Student: The target is the [NiFe]-hydrogenase assembly chaperone HybE from Acidithiobacillaceae.

Target sequence: MNWQLMADRDDLTQTLEGVFADWHQRCFANSPNVHPGLSVEIRDLQKVQDWYLAYLLTPIALYRLAMPLKVPDIPLPEGWSAAARVNQPCTGLGPALSLKIPGVLGQGHLQYLPEIGHFLWQPLVQNLRRYPDAAAVFAAWEGVIDHRRKTRASMQEQQQCDRRDFLRRLMPAPREP

Starting binder: PFDLTVDELYEMLDDFEKFMKNDIDDVEKFKKIVKKYLPNDDVDDPEFLDAVFSFLYDIANIN

Co-folded model of the target and the binder:
């Protein structure tokens, strides 16, 4: 009934690359948007609190991954126990769950793989057509990250923008047909 | 997920930063940014705008 956790490992990057490469080949390799010059890669694996965070590049897209090391306070949705998912056909993005982890996306899609347990993933960039290989994708992505790091420091010096205040302005009243 | 290249996401985030600093009260300016980068989507759909805003906000805080 609870999250199945990932086993601790010394070379987690290469383990994850193998697991996700096999999963991609089994489930997504015939998708219409597969980029023939890309393969599965894991970059920037790091531990933040009780989560491992990483970037996952596949021939389909660039994703943010979050893999729990302890059972999260987020309950599993109905039908998402390990037993319910171990023999399922290939599933795309699972249900969106809200995250409260600093430095992580606010929502992640639930997924389960027997080799690593439950995890969250979030598509970041879907159009990788112009990039011939993973090195080019990650070089461009590093530019985005460096820009955001500088921007975040500047915004901390100025007034903070409240996401909830914007969402209230976007939908200030019940929607009308 | 949105149909953006990494370079388009970079430019969109730059526009988003300026919006957040100067124009956060102006939903129509946000719609113009979204239309510039995602012209094939319905920028008048509040749920779509919420999804785009939340995505950009989250990327801005990624480390």
């Amino acid at each position: 009934m609870n999250w199945q956790l990932m086993a601790d490992r010394d070379d987690l990057t290469q383990t994850l690359e193998g697991v996700f490469a096999d999963w991609h080949q089994r489930c997504f390799a015939n998708s219409p948007n597969v980029h023939p010059g890309l393969s599965v890669e894991i970059r920037d694996l790091q531990k933040v609190q009780d989560w491992y965070l990483a970037y996952l590049l596949t021939p389909i897209a660039l994703y943010r991954l979050a893999m729990p090391l302890k059972v999260p306070d987020i309950p599993l949705p109905e039908g998402w126990s390990a037993a319910a998912r171990v023999n399922q056909p290939c599933t795309g993005l699972g249900p969106a769950l809200s995250l409260k982890i600093p430095g992580v996306l606010g929502q992640g899609h639930l997924q389960y793989l027997p080799e690593i347990g439950h995890f969250l993933w979030q598509p970041l960039v879907q159009n990788l057509r112009r990039y011939p290989d993973a090195a080019a994708v990650f070089a461009a992505w590093e530019g985005v990250i460096d820009h955001r790091r500088k921007t975040r420091a500047s915004m901390q010096e100025q007034q903070q923008c409240d996401r909830r205040d914007f969402l209230r302005r976007l939908m200030p009243a019940p929607r009308e047909p | 997920p949105f149909d953006l290249t990494v370079d388009e996401l970079y430019e969109m985030l730059d526009d988003f930063e300026k919006f957040m600093k100067n124009d956060i009260d102006d939903v129509e300016k946000f719609k113009k940014i979204v239309k510039k980068y995602l012209p094939n989507d319905d920028v008048d759909d509040p749920e779509f705008l919420d999804a785009v805003f939340s995505f950009l906000y989250d990327i801005a805080n990624i480390n």

All structures and binding outcomes here are computed, not measured.

Rate the binder change Phe55Asp as positive, negative, or null for predicted affinity.

Tutor: Negative, most likely. An aromatic ring in helix 3 becomes a small carboxylate, possibly costing useful hydrophobic surface. Neither sequence is placed reliably on HybE, so that is only an inference.

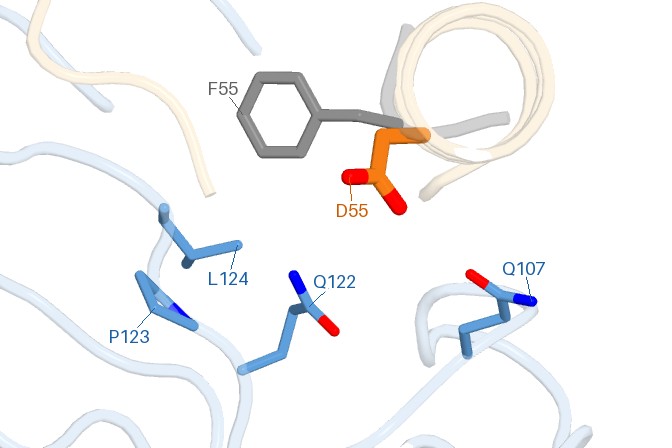
Phe55Asp, with the old side chain gray, the new one orange, and target residues including Gln122 and Leu124 blue. Dashes in these pictures mark polar contacts in a single prediction; only those that persist from model to model count as bonds in the text.

Student: How does the Asp58Tyr mutant compare with the parent sequence, our best so far?

Tutor: Its predicted affinity falls short. Helix 3 trades a negative charge for a bulky ring, but there is no trustworthy arrangement of the complex to explain the loss.

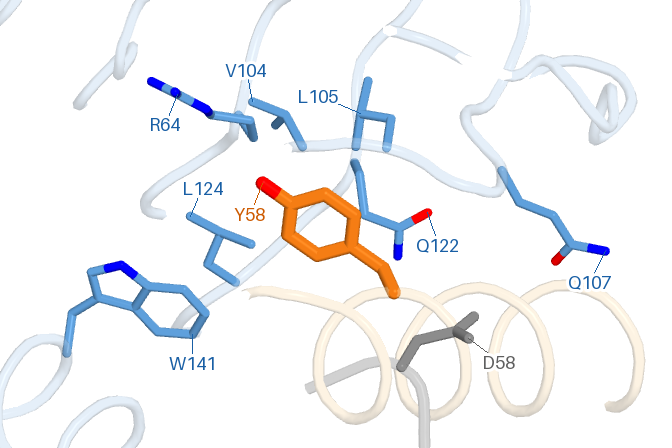
Asp58Tyr with target Arg64, Gln107 and Trp141.

Student: Does the mutant with Val6Glu and Ile62Val bind less well?

Tutor: Yes, less well, as modelled. Helix 1 gains a charge, and a loop residue near the C-terminus shrinks. With placement uncertain and the changes paired, neither can be singled out.

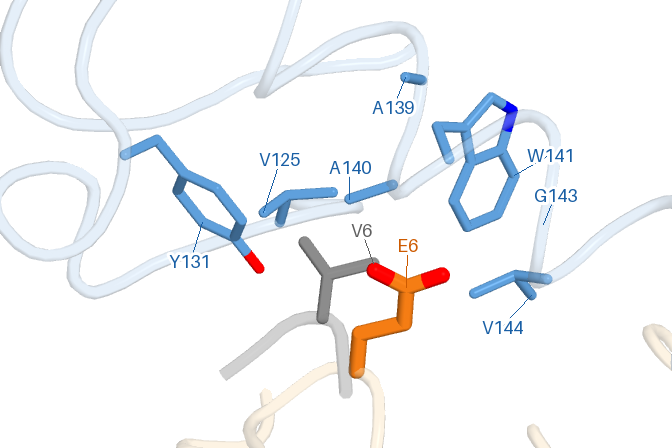
Val6Glu with target Val125, Tyr131 and Trp141.

Student: Would Phe30Arg make it bind any differently?

Tutor: Yes, it is expected to bind more weakly. Replacing a hydrophobic ring with a charge could disturb packing around helix 2, though no dependable contacts confirm this.

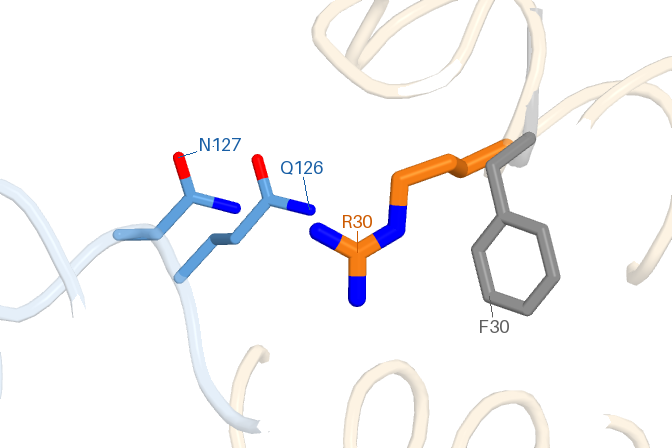
Phe30Arg with target Gln126 and Asn127, the parent overlaid on the mutant's pose.

Student: Before I put Asp25Phe on the order sheet, does it hurt binding?

Tutor: Yes, predicted binding suffers. An acidic loop residue, comfortable in water, becomes a ring that prefers burial. What either touches remains unclear.

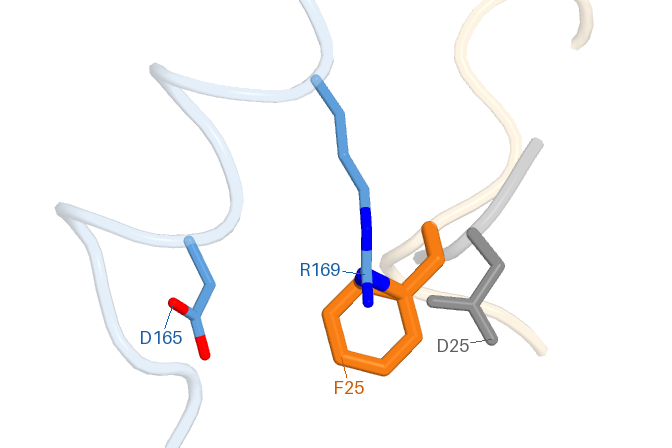
Asp25Phe with target Asp165 and Arg169.

Student: Is Asp3Phe positive, negative, or null for predicted affinity?

Tutor: Negative, most likely. This is the same exchange in the N-terminal loop, again with the binder's position too uncertain to supply a reason.

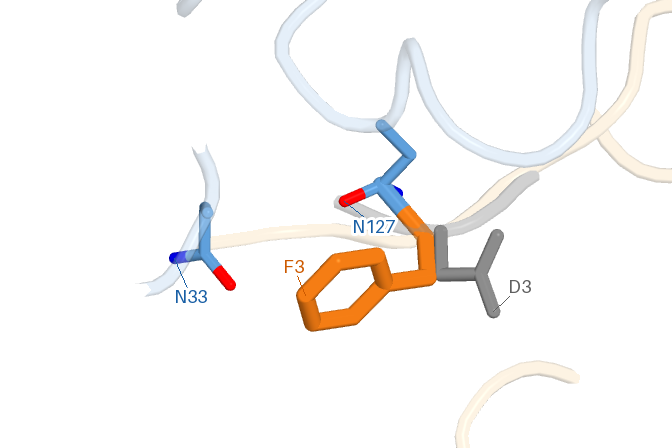
Asp3Phe with target Asn33 and Asn127, the parent overlaid on the mutant's pose.

Student: How does Phe2Tyr compare with the parent sequence?

Tutor: It falls short in computed affinity. This loop residue gains only a hydroxyl, and the ill-defined complex offers no explanation. The starting binder remains the parent sequence.

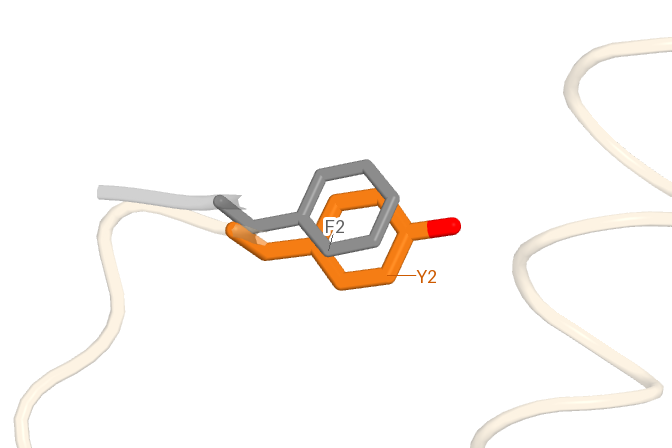
Phe2Tyr, with no target residue near enough to draw.

Student: Does the Asp7Glu mutant bind less well?

Tutor: No, it is predicted to bind better, and it now has a well-defined position on HybE. Glu7, in helix 1, forms a salt bridge with target Arg130, and both hydrogen-bonds to and rests against target Tyr131. The charge is unchanged, so the extra methylene probably supplies useful reach. This mutant becomes the parent sequence.

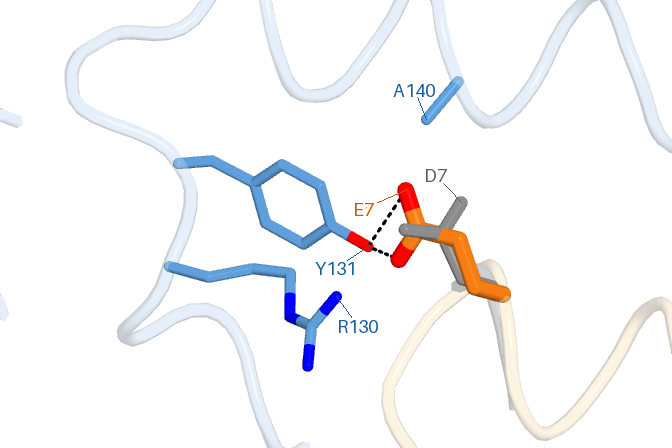
Asp7Glu with target Arg130, Tyr131 and Ala140.

Student: Would Asp50Tyr leave it binding any differently?

Tutor: No, essentially no differently in the prediction. In helix 3, Asp50 lies against target Leu167. Tyrosine keeps that contact and adds target Arg163, while binder Asp14 and Met20 pick up target His147 and Met155, respectively. The extra contacts bring no clear benefit, so Asp50 stays.

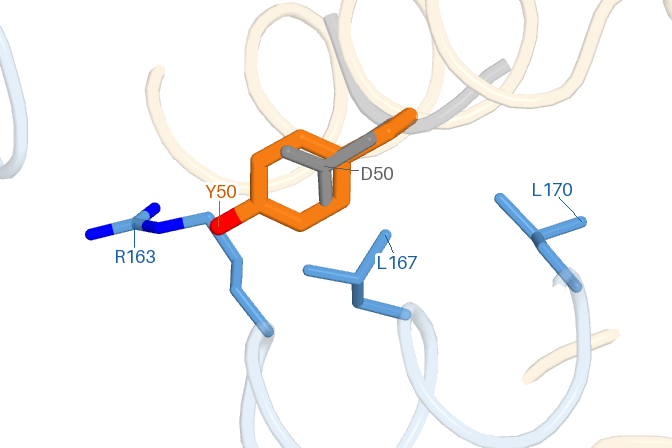
Asp50Tyr with target Arg163, Leu167 and Leu170.

Student: Before I order Ile24Gln, does it hurt binding?

Tutor: No, it is computed to be essentially neutral. Loop residue Ile24 sits against target Cys161, whereas glutamine only grazes Cys161 and Arg169. Elsewhere, binder Pro1 meets target Gln126, and binder Glu17 contacts target Arg148 and hydrogen-bonds to Thr151, perhaps compensating. The change is not kept.

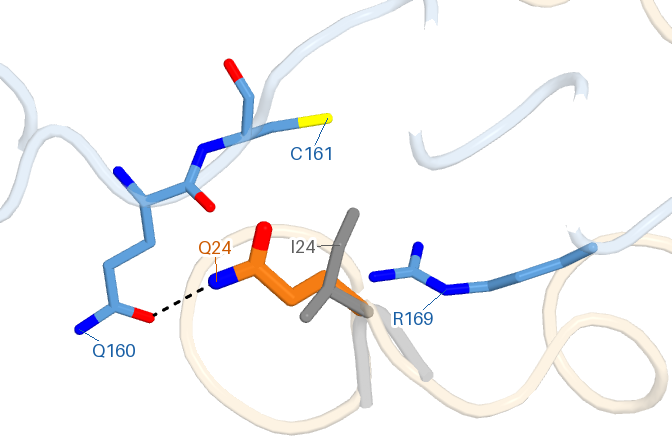
Ile24Gln with target Gln160, Cys161 and Arg169.

Student: Rate Ile62Arg for predicted affinity: positive, negative, or null?

Tutor: Negative, most likely. Ile62 nestles against target Arg64 and Leu124, and the mutant loses its reliable placement. Arginine plausibly suits neither a positive neighbor nor a hydrophobic one.

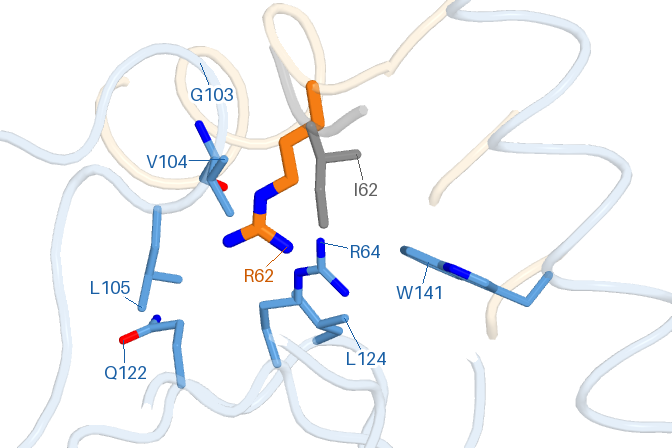
Ile62Arg overlaid on the parent's pose, with target Arg64 and Leu124.

Student: How does Ala60Asp plus Ile62Gln compare with the parent sequence?

Tutor: It falls far short in predicted affinity. In the parent, Ala60 of helix 3 has a backbone hydrogen bond with target Arg148, and Ile62 touches target Arg64 and Leu124. The mutant cannot be positioned with confidence. Both changes make nonpolar side chains polar, and either could be responsible.

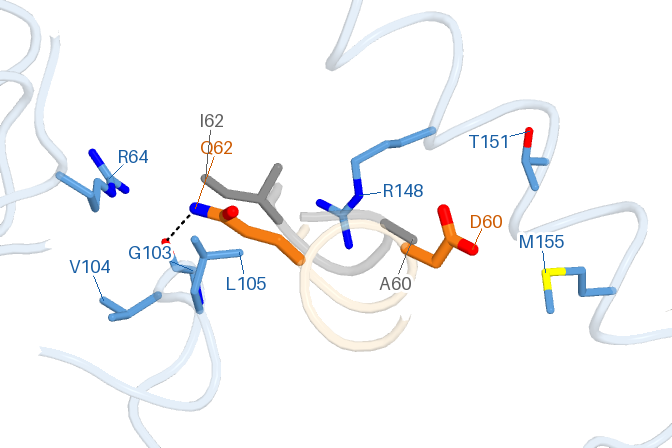
Ala60Asp and Ile62Gln with target Arg64, Arg148 and Met155.

Student: Does the Asp3Gln mutant bind less well?

Tutor: Yes, far less well, by prediction. Asp3 only brushes target Gln126 and Asn127, yet with glutamine the binder's placement becomes uncertain. Phenylalanine also fares worse here, so the charge or short length may matter, but these contacts don't explain so large a loss.

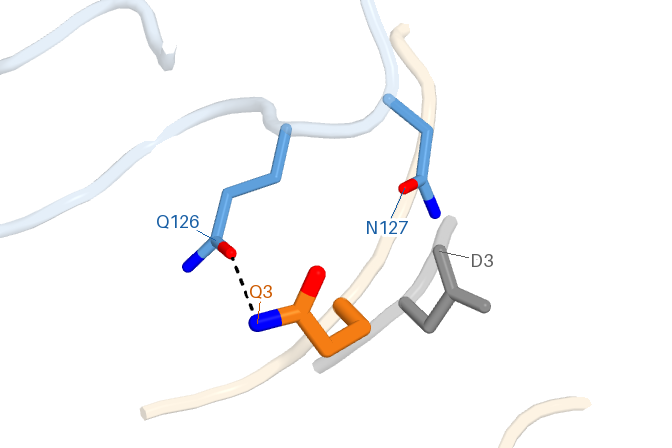
Asp3Gln with target Gln126 and Asn127.

Student: Would Pro46Asp with Phe55Leu make it bind any differently?

Tutor: Yes, much more weakly, as modelled. Both sit in helix 3, where Pro46 skims target Leu170 and Phe55 leans on target Leu124. The mutant has no dependable placement. Losing the ring may contribute, as Phe55Asp suggests, but the two effects cannot be separated.

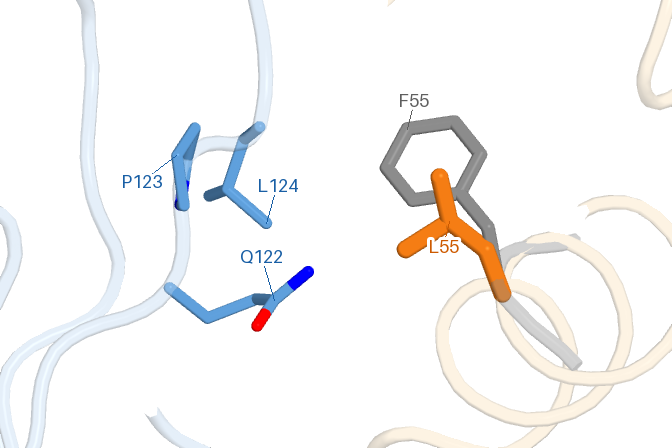
Phe55Leu overlaid on the parent's pose, with target Gln122, Pro123 and Leu124.

Student: Before Asp58His goes on the order sheet, does it hurt binding?

Tutor: Yes, predicted binding suffers badly. Asp58 lies against target Gly106 and hydrogen-bonds to the backbone of Gln107, while histidine leaves the complex poorly defined. Taken with Asp58Tyr, this suggests that a small carboxylate fits beside that backbone better than a ring.

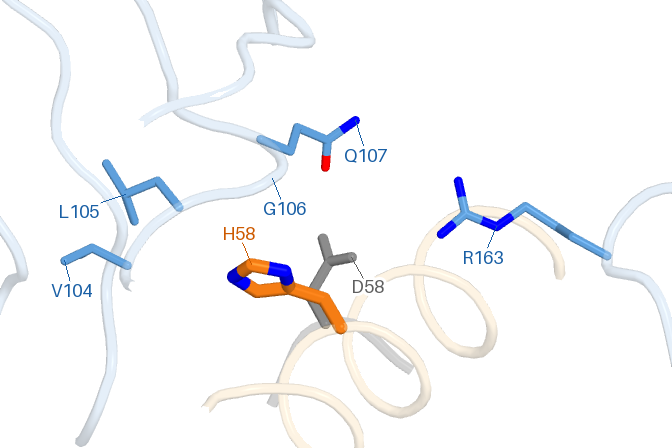
Asp58His with target Gly106, Gln107 and Arg163.

Student: Rate Val6Ile as positive, negative, or null for predicted affinity.

Tutor: Strongly positive, most likely. Val6, in helix 1, sits among target Val125, Tyr131, Ala140 and Trp141, with a backbone hydrogen bond to Tyr131. Isoleucine keeps all this and also reaches target Leu128 and Val137, probably filling the hydrophobic pocket more fully.

Elsewhere, binder Asp14 settles against target His147, and binder Glu17 touches and hydrogen-bonds to target Ser154, while a hydrogen bond between the backbones of binder Leu4 and target Asn127 disappears. Val6Ile joins Asp7Glu in the parent sequence.

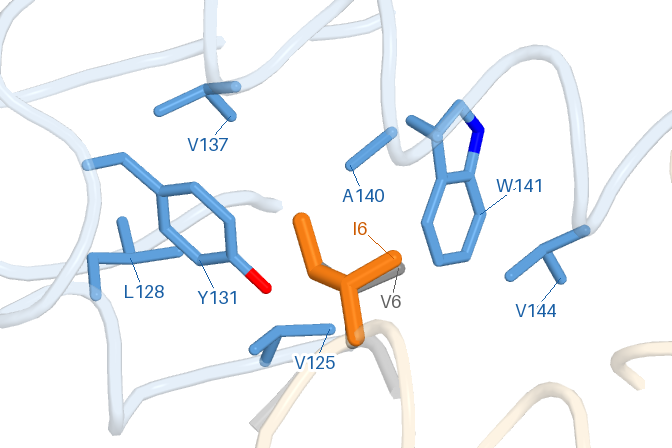
Val6Ile with target Val125, Leu128, Tyr131, Val137 and Trp141.

Student: How does Tyr10Leu plus Asp14Lys compare with the parent sequence?

Tutor: It outperforms the parent in predicted affinity, and both helix 1 changes are kept. Leu10 touches target Gly143, Val144 and His147, just as tyrosine does. Lys14 still contacts target His147 but lacks aspartate's hydrogen bonds to it.

Binder Glu17 leaves target Ser154 to lie against His147 and hydrogen-bond to both His147 and Thr151, while binder Tyr57 loses target Met155. The rearrangement may suit this target helix better, but neither change can take the credit alone.

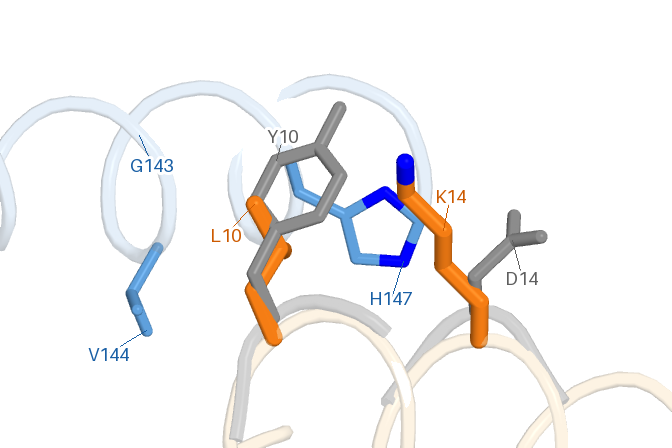
Tyr10Leu and Asp14Lys with target Gly143, Val144 and His147.

Student: Which sequence ranks highest overall?

Tutor: The one carrying Val6Ile, Asp7Glu, Tyr10Leu and Asp14Lys. It is predicted to bind far better than the start, with a confidently modelled interface.

Final binder: PFDLTIEELLEMLKDFEKFMKNDIDDVEKFKKIVKKYLPNDDVDDPEFLDAVFSFLYDIANIN

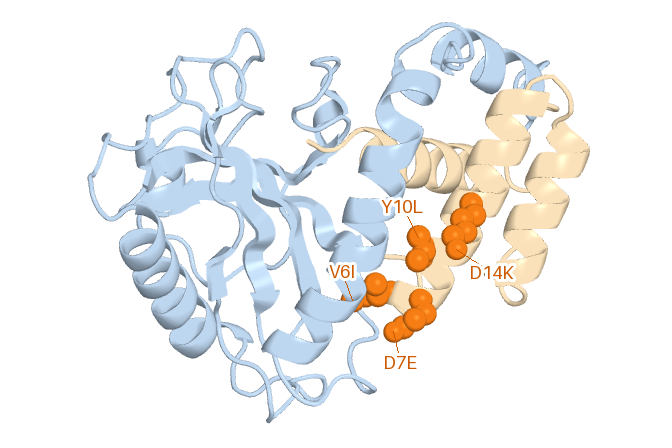
The final complex, with HybE pale blue, the binder pale orange, and side chains that differ from the start as orange spheres.

Student: What does HybE want from a binder?

Tutor: In helix 1, the predictions favor isoleucine over valine at position 6, in the pocket around target Val125, Tyr131 and Trp141, and glutamate over aspartate at 7. Glu7 retains its hydrogen bond to Tyr131 in the final complex, though not its salt bridge. Leu10 and Lys14 are favored as a pair beside target His147, with binder Glu17 supplying hydrogen bonds.

Toward the C-terminus, they favor keeping aromatic Phe55 against target Leu124, hydrophobic Ile62 against target Arg64, and small, acidic Asp58, which in the final complex engages both the target's Gln107 backbone and Arg163. Binder Phe19, Phe30 and Phe53 also gather around target Phe166, and binder Asp25 forms a salt bridge with target Arg169.

Binder positions 24 and 50 tolerate glutamine and tyrosine, respectively, without clear gain. The predictions disfavor rings at 25 or 58, aspartate at 55, arginine at 30 or 62, tyrosine at 2, and glutamine or phenylalanine in place of Asp3, which ends up hydrogen-bonded to target Asn127.